Reading an interface one swap at a time: a minibinder against a phage tail protein

The target is a phage tail protein from Comamonadaceae, possibly one domain of it.
Target sequence: MNGRRAVAVPLQEAIKRAGGDVTTLHLMKPRTGDLRGLLLAEVLQMKADTMAALIPRISVPTLIKSEVEDLDPADLVACSVEVASFLVPKAALDSLPA
The structures and the binding changes alike come from a structure prediction model's own scoring of each interface; nothing here has been measured in a lab.
Starting minibinder, the first current lead: MKMTEEEAVREFEEFARRNPGFDREQLRQLRAAFRRLVEENREERARGIGAALEAIYRYMYPILSRSTREFLSLIRRIVRRIAS

Backbone model:
């Protein structure tokens, strides 16, 4: 993760690919361009169509829309929460009570 | 404190009733996701998700719509109760 903030999401159900299953998905912190055309409210509401548009823009390995649509629901929730957490400034996260 | 399937269904149905603009199919998928967390005995993962949701809610509260506040509150309640 070449200095860009990222999070690893271990998958409950691996993504099946010809070159080998993906068992962990890395999500990079979205840049402004990655959020183009998407509504913040829909990201926070974990809207499936919004996440299917966003995740391909920030995932490692890069997923296509159909792969995001086929994610196990628990994996989609985990990804959605991690993405939403990137929208909270790190300083604000560090200042919250335990 | 463990949430039963019946309690989870009731929580999501009440939310859907108060917030008819939300996609009911997506709400069913979210309920299935939380059922999967319970079935997989992922209490630590659920706890981590809960901490992140708390931070999101507290930091973003002033800019959240009522429906988004209610949605996040529902998910926070569900996650806090998974396999406690």

Should I expect Phe34Leu/Met60Tyr/Ile63Phe to boost binding?
Prediction: No, expect no real change, so the current lead stays as it is. On the binder's helix 2, Phe34 packs against the target's Val77, and Leu34 hardly reaches it. On helix 3, Tyr60 keeps Met60's contacts with the target's Leu40, Leu44 and Leu87 and adds Val88 and a hydrogen bond to the backbone of Leu87. Residue 63 matters little to the contacts either way. Perhaps the gains and losses cancel.

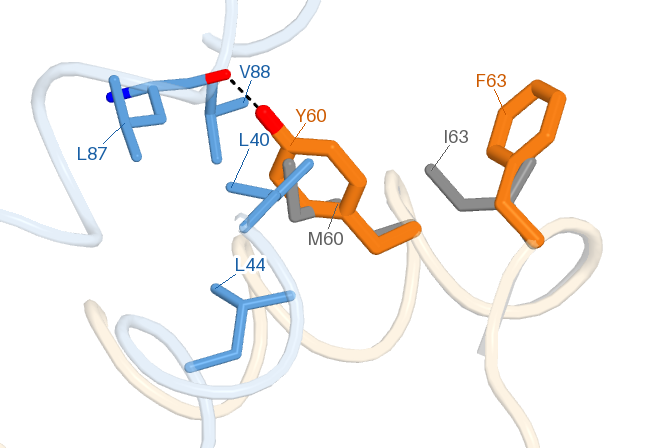
Met60Tyr and Ile63Phe near the target's Leu40, Leu44, Leu87 and Val88, with old side chains gray, new ones orange and target residues blue. Here and below, any dashes link polar atoms that lie close in one sampled model; the text goes by what most predictions agree on, which may be fewer bonds.

What does Arg36Met/Tyr59Phe/Leu72Phe do to binding?
Prediction: It weakens binding severely, and the lead is unchanged. Arg36, on helix 2, forms salt bridges with the target's Glu13 and Asp72. Tyr59, on helix 3, packs on Val88, Pro89 and Ala92, while Leu72 only grazes Leu44. The model finds no placement it trusts for the variant, so no new contacts can be read. Methionine cannot replace arginine's charge, a likely part of the trouble, but three swaps came together.

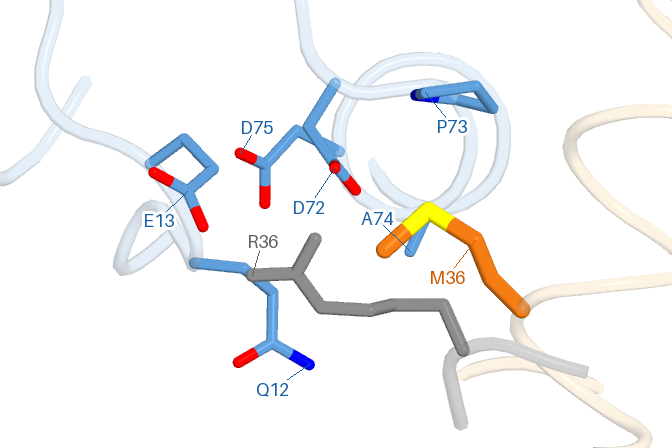
Arg36Met, laid onto the earlier design's pose, near the target's Gln12, Glu13, Asp72, Pro73, Ala74 and Asp75.

Is binding to the target diminished in the Thr68His variant?
Prediction: Yes, greatly diminished; Thr68 stays. This small helix 4 residue packs on the target's Leu44 and hydrogen-bonds to Gln45. With histidine the model loses its confidence in how the two proteins dock. Histidine is polar too, so its larger size is the likelier problem, though without a reliable pose that is only an inference.

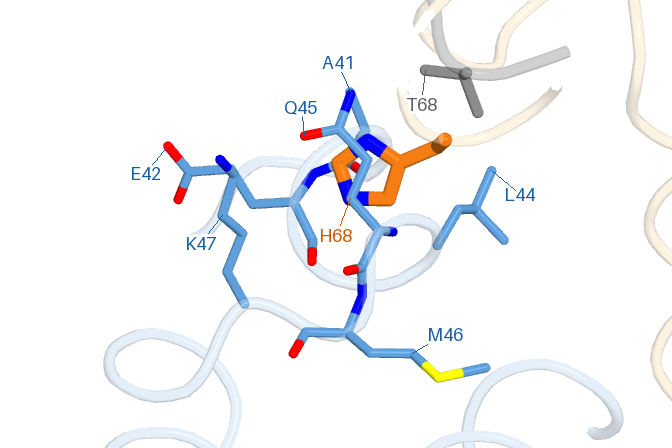
Thr68His, laid onto the earlier design's pose, near the target's Ala41, Glu42, Leu44, Gln45, Met46 and Lys47.

Does Phe22Trp/Arg36Gln/Tyr59Leu compromise binding relative to the current lead?
Prediction: Yes, it compromises it badly, and none of the three is kept. Phe22 sits in a loop and packs on the target's Gln45; Arg36 and Tyr59 have the roles described above. Again no dependable docking emerges. Glutamine is polar but uncharged, so it cannot form Arg36's salt bridges, and leucine lacks tyrosine's ring. Either could contribute, and this round cannot say which does.

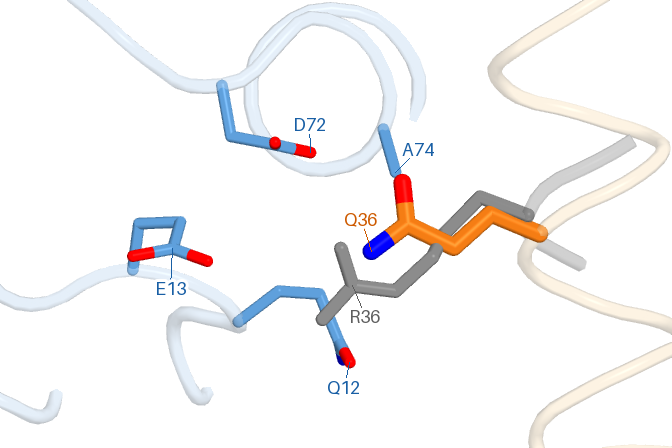
Arg36Gln near the target's Gln12, Glu13, Asp72 and Ala74.

Is Tyr59Met harmful or helpful to the complex with the target?
Prediction: Harmful, to a plain but not drastic degree, so Tyr59 remains. Met59 still packs on the target's Val88 and Ala92 and picks up Leu93, but it gives up Pro89, and the neighboring Met60 loses Leu87. Methionine is greasy enough for this patch; what it lacks is the aromatic ring, which probably suits the proline better.

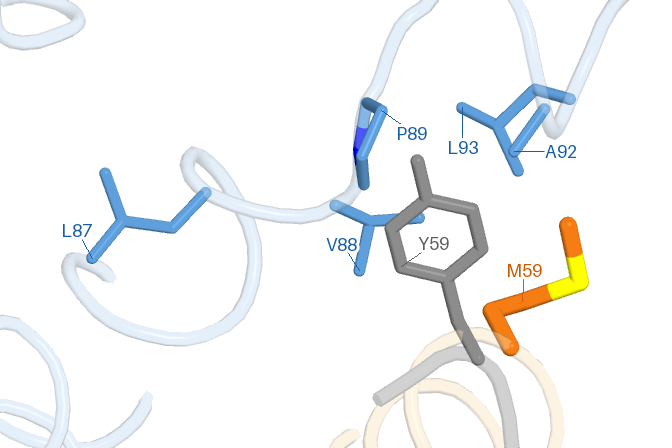
Tyr59Met near the target's Leu87, Val88, Pro89, Ala92 and Leu93.

Should I expect Leu30Glu to boost binding?
Prediction: No, expect a steep decline; the lead keeps Leu30. This helix 2 residue makes only light contact with the target's Met46 and Val77, yet the swap leaves the model without a trustworthy complex. The likely reason is that glutamate brings a negative charge to a spot facing two greasy side chains. Light contact does not make a position free to change.

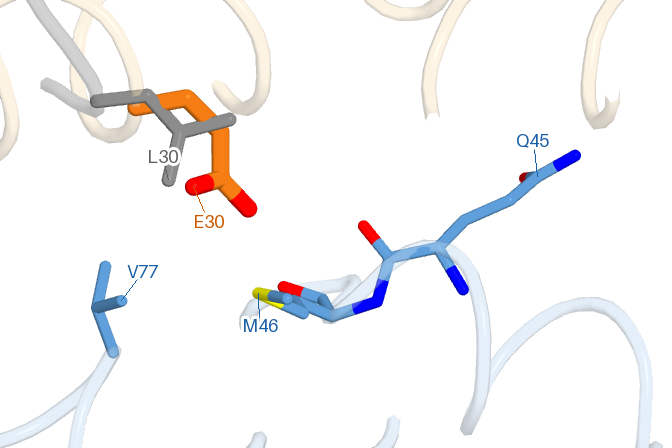
Leu30Glu near the target's Gln45, Met46 and Val77.

What does Ala52Arg do to binding?
Prediction: It strengthens binding by a large margin, and Arg52 joins the current lead. On helix 3, Ala52 only brushes the target's Val81 and Ser85. Arg52 packs on both and on Glu82, with which it also forms a salt bridge. Pairing positive with negative charge is the probable benefit. Nearby, Phe34 gains contacts with Met46 and Val81, while Met60 loses Leu87.

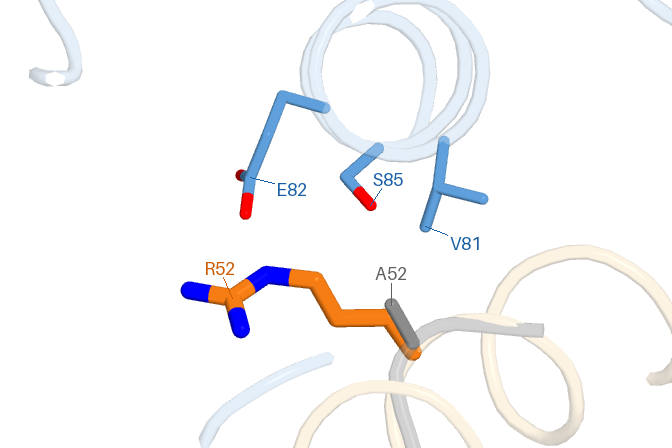
Ala52Arg near the target's Val81, Glu82 and Ser85.

Is binding to the target diminished in the Gln29Tyr variant?
Prediction: No; it is plainly enhanced, and Tyr29 is carried forward alongside Arg52. Gln29, on helix 2, has no lasting contact with the target. Tyr29 packs on Pro73 and Leu76, and a large aromatic ring suits such greasy neighbors, which may explain the gain. Not everything improves: Phe34 gives up Met46 and Val77.

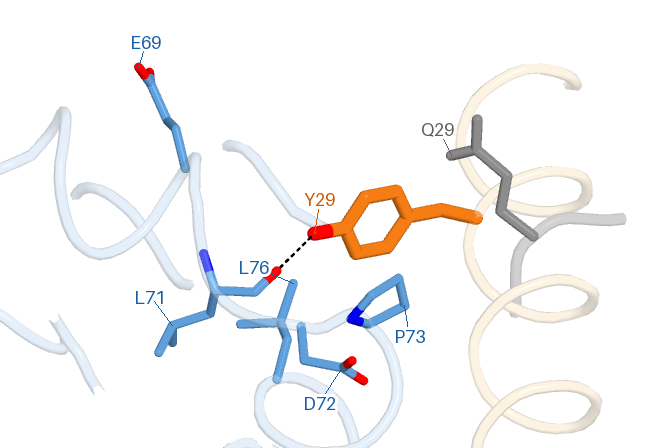
Gln29Tyr near the target's Glu69, Leu71, Asp72, Pro73 and Leu76.

Does Tyr59Glu compromise binding relative to the current lead?
Prediction: Yes, it compromises it heavily, so Tyr59 stays. In this lead Tyr59 packs on the target's Val88 and Pro89; Glu59 keeps only Val88. Ile49 and Met60 pick up some greasy contacts, but these do not rescue the design. A charged side chain is probably a poor match for this water-avoiding patch, and it fares worse here than methionine did against the earlier lead.

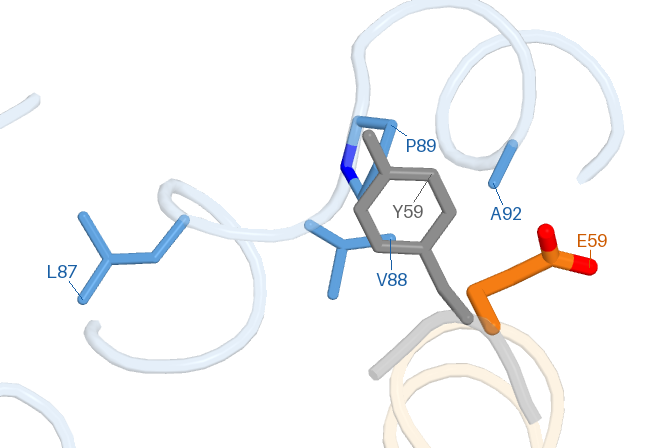
Tyr59Glu near the target's Leu87, Val88, Pro89 and Ala92.

Is Ala33Gly harmful or helpful to the complex with the target?
Prediction: Neither; it is roughly neutral, and the lead keeps Ala33. This helix 2 alanine packs on the target's Pro73 and Val77, whereas glycine, with no side chain beyond a hydrogen, just skims them and Ala74. Some contacts nearby are lost, such as Ala32 on Pro73, and others appear, such as Phe34 on Met46. The two seem to balance.

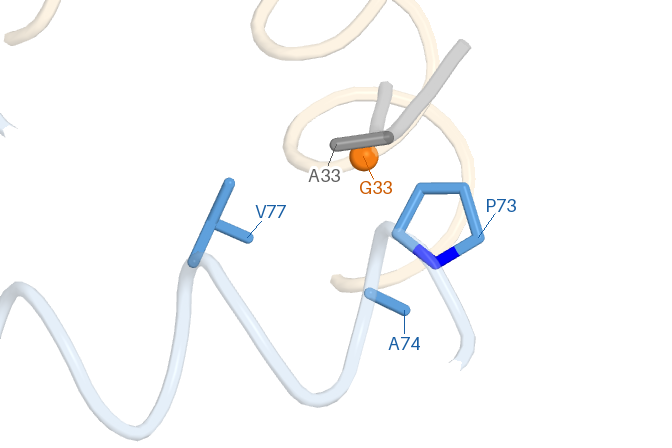
Ala33Gly near the target's Pro73, Ala74 and Val77.

Should I expect Arg36Met to boost binding?
Prediction: No, expect a large decline, and Arg36 is retained. Here the swap is tested alone. Met36 packs on the target's Pro73, but the salt bridges with Glu13 and Asp72 vanish, as does a hydrogen bond from residue 36's backbone to Gln12. Losing a positive charge between two acidic residues is the likeliest cause, and it fits the earlier failures that included a swap at this position.

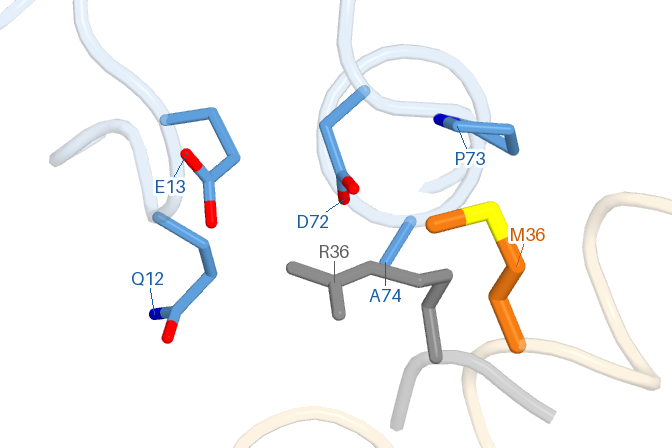
Arg36Met near the target's Gln12, Glu13, Asp72, Pro73 and Ala74.

What does Leu30Ser/Arg52Phe/Tyr59Leu do to binding?
Prediction: It weakens binding drastically, and the lead is untouched. Leu30 lightly touches the target's Met46 and Val77, Arg52 holds its salt bridge with Glu82, and Tyr59 packs on Val88 and Pro89. No believable pose survives the three swaps. Phenylalanine cannot pair with Glu82, which may be one factor, but the blame cannot be divided.

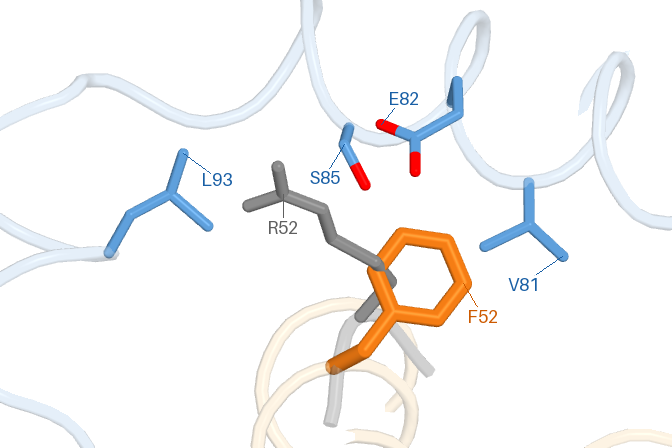
Arg52Phe, laid onto the earlier design's pose, near the target's Val81, Glu82, Ser85 and Leu93.

Is binding to the target diminished in the Gln26Thr/Ala33Gly/Glu40Arg variant?
Prediction: No; it is greatly enhanced, and all three swaps enter the current lead. On helix 2, Glu40 sits near the target's Glu13, negative beside negative; Arg40 forms a salt bridge with it instead. Thr26 keeps Gln26's packing on Lys47 and its hydrogen bond to the backbone of Ala48, but drops the one to Met46. Tyr29 gains a hydrogen bond to Ser80. The charge reversal is an attractive explanation, and Ala33Gly alone was neutral, but the round does not separate the three.

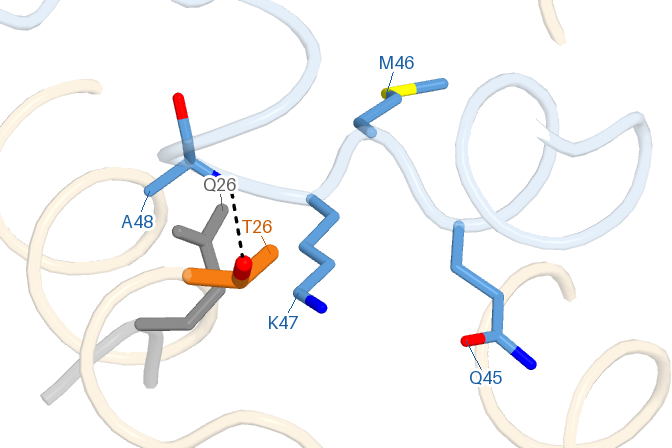
Gln26Thr near the target's Gln45, Met46, Lys47 and Ala48.

Does Glu25Leu/Tyr29Phe/Phe71Leu compromise binding relative to the current lead?
Prediction: Yes, it plainly compromises it, and all three are dropped. Leu25 still packs on the target's Ala48, as Glu25 does. Phe29 keeps its greasy contacts but, lacking a hydroxyl, loses the hydrogen bonds to Ser80 and to the backbone of Met46. Leu71, on helix 4, scarcely meets Gln45, where Phe71 packs firmly. Either loss might matter; the round cannot rank them.

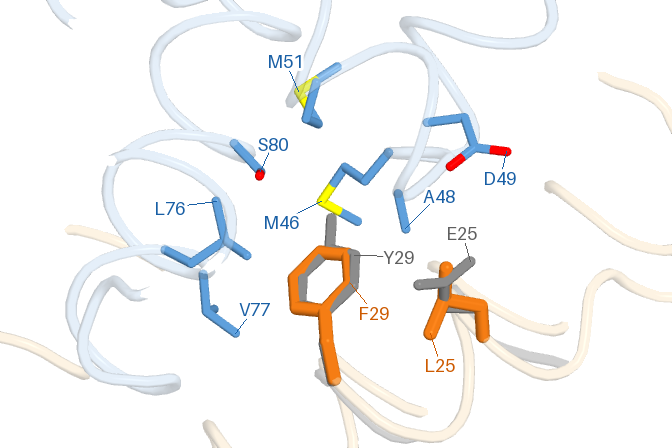
Tyr29Phe and Glu25Leu near the target's Met46, Ala48, Asp49, Met51, Leu76, Val77 and Ser80.

Is Gly33Lys/Ala51Phe/Ile56Leu harmful or helpful to the complex with the target?
Prediction: Harmful, and strongly so; the lead stands. Gly33 lies lightly against the target's Pro73, Ala74 and Val77, Ala51 just touches Pro97, and Ile56 packs on Ala84, Ser85 and Val88. The model cannot settle on a docked arrangement. A long, charged lysine looks ill suited to greasy surroundings, but that is a suspicion, since three positions changed at once.

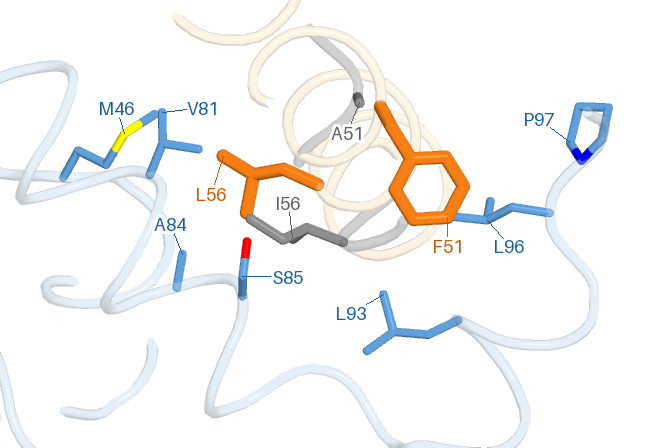
Ile56Leu and Ala51Phe near the target's Met46, Val81, Ala84, Ser85, Leu93, Leu96 and Pro97.

Should I expect Phe71Tyr to boost binding?
Prediction: No, expect no change, so Phe71 stays. Tyr71 keeps the packing on the target's Gln45, adds Met46, and hydrogen-bonds to the backbone of Gln45. Meanwhile Ile56 loses Val88 and Ile75 loses Met46, which may offset the gain. Both aromatic residues seem acceptable here.

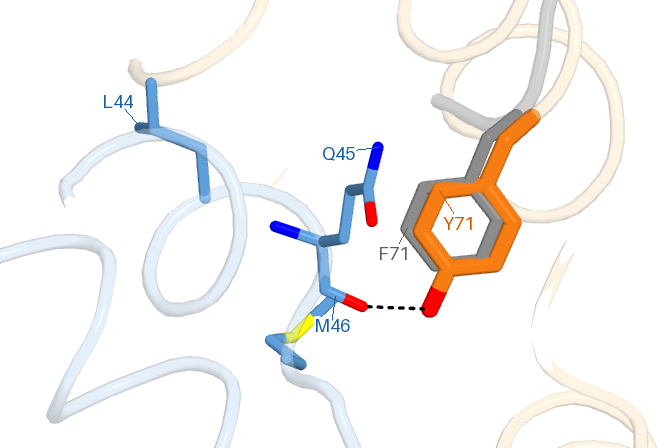
Phe71Tyr near the target's Leu44, Gln45 and Met46.

What does Thr26Phe do to binding?
Prediction: It weakens binding by a large margin, and Thr26 is kept. Phe26 packs on the target's Met46 but loses both Lys47 and the hydrogen bond to the backbone of Ala48. Tyr29 is disturbed too, losing its hydrogen bonds to Ser80 and to the backbone of Met46. Phenylalanine is bulky and cannot hydrogen-bond through its side chain, which probably accounts for much of this.

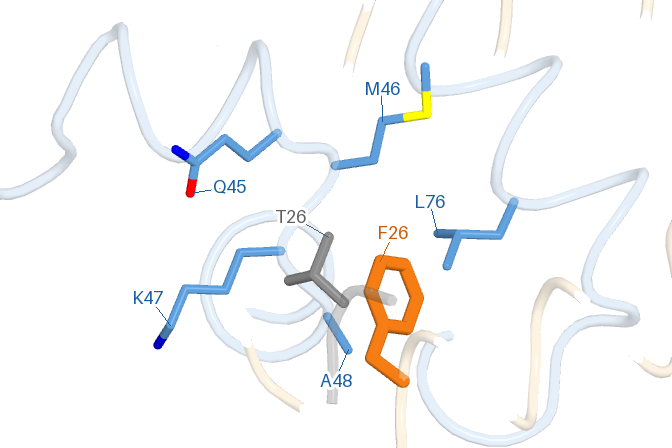
Thr26Phe near the target's Gln45, Met46, Lys47, Ala48 and Leu76.

Is binding to the target diminished in the Ala51Phe variant?
Prediction: No, it is undiminished, though not improved, and the lead keeps Ala51. On helix 3, Phe51 trades a faint touch on the target's Pro97 for packing on Leu96, while Ile56 loses Val88. Since this swap is harmless alone, the earlier collapse that included it more likely stems from Gly33Lys, Ile56Leu or the combination.

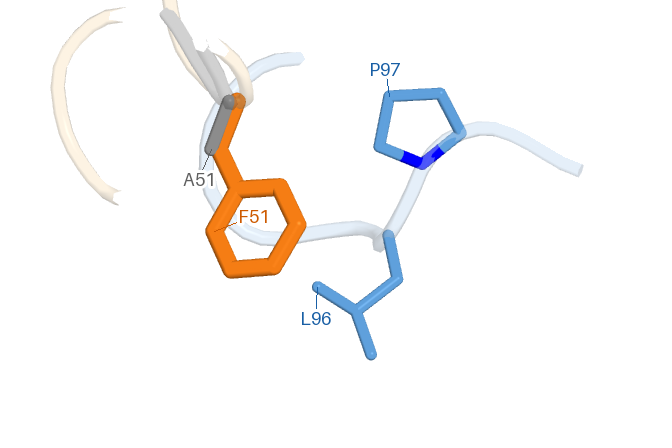
Ala51Phe near the target's Leu96 and Pro97.

Does Asp23Gln compromise binding relative to the current lead?
Prediction: No, it matches it, and Asp23 remains. This loop residue packs on the target's Lys47. Gln23 gives that up for hydrogen bonds to Asp49 and to the backbone of Ala48, and Phe71 gains Met46. The new contacts look attractive, yet they bring no predicted advantage; the contacts alone do not explain why.

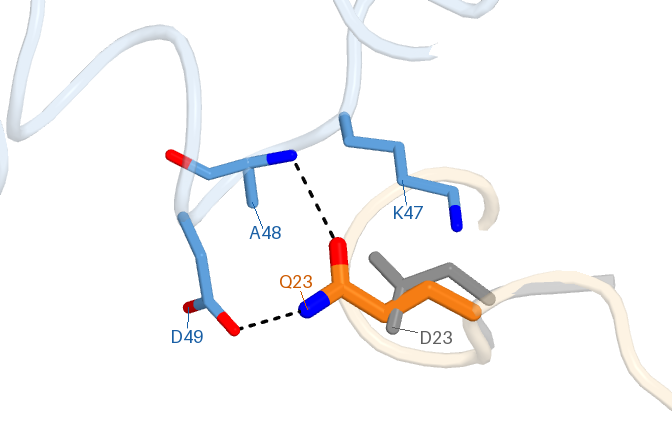
Asp23Gln near the target's Lys47, Ala48 and Asp49.

The best design overall is therefore the lead that emerged from the Gln26Thr/Ala33Gly/Glu40Arg round, which also carries Ala52Arg and Gln29Tyr. It is predicted to bind far better than the starting design, with a confidently modelled interface.
Final design: MKMTEEEAVREFEEFARRNPGFDRETLRYLRAGFRRLVERNREERARGIGARLEAIYRYMYPILSRSTREFLSLIRRIVRRIAS

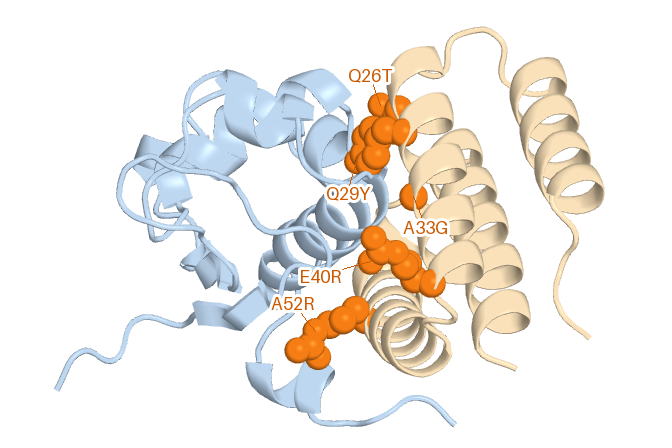
The whole final complex, with the target pale blue, the binder pale orange, and the side chains that differ from the start shown as orange spheres.

What does this target want from a binder? The predictions favor positive charge opposite its acidic residues. Arg36, facing Glu13 and Asp72, is the clearest case, since losing it alone is costly. Arg52, facing Glu82, is a large gain by itself. Arg40, facing Glu13, looks favorable but was only tried in company.

They also favor aromatic side chains where the target is greasy. Tyr59 belongs against Val88 and Pro89: methionine is worse there and glutamate much worse. Tyr29 improves on glutamine beside Met46, Leu76 and Val77, and its hydroxyl may help. At 71, phenylalanine and tyrosine do equally well, while leucine appeared only in a weaker trio.

Small polar threonine suits positions 26 and 68; phenylalanine at 26 and histidine at 68 are both predicted to be very damaging. Leu30 should stay greasy, as glutamate there is ruinous. Position 33 accepts alanine or glycine, and lysine is a doubtful choice. Positions 23 and 51 tolerate the single swaps tried, without reward.

Above all, avoid removing a positive charge that faces an acid, placing a negative charge on the greasy patches, or forcing bulk into spots held by small residues without testing it alone first.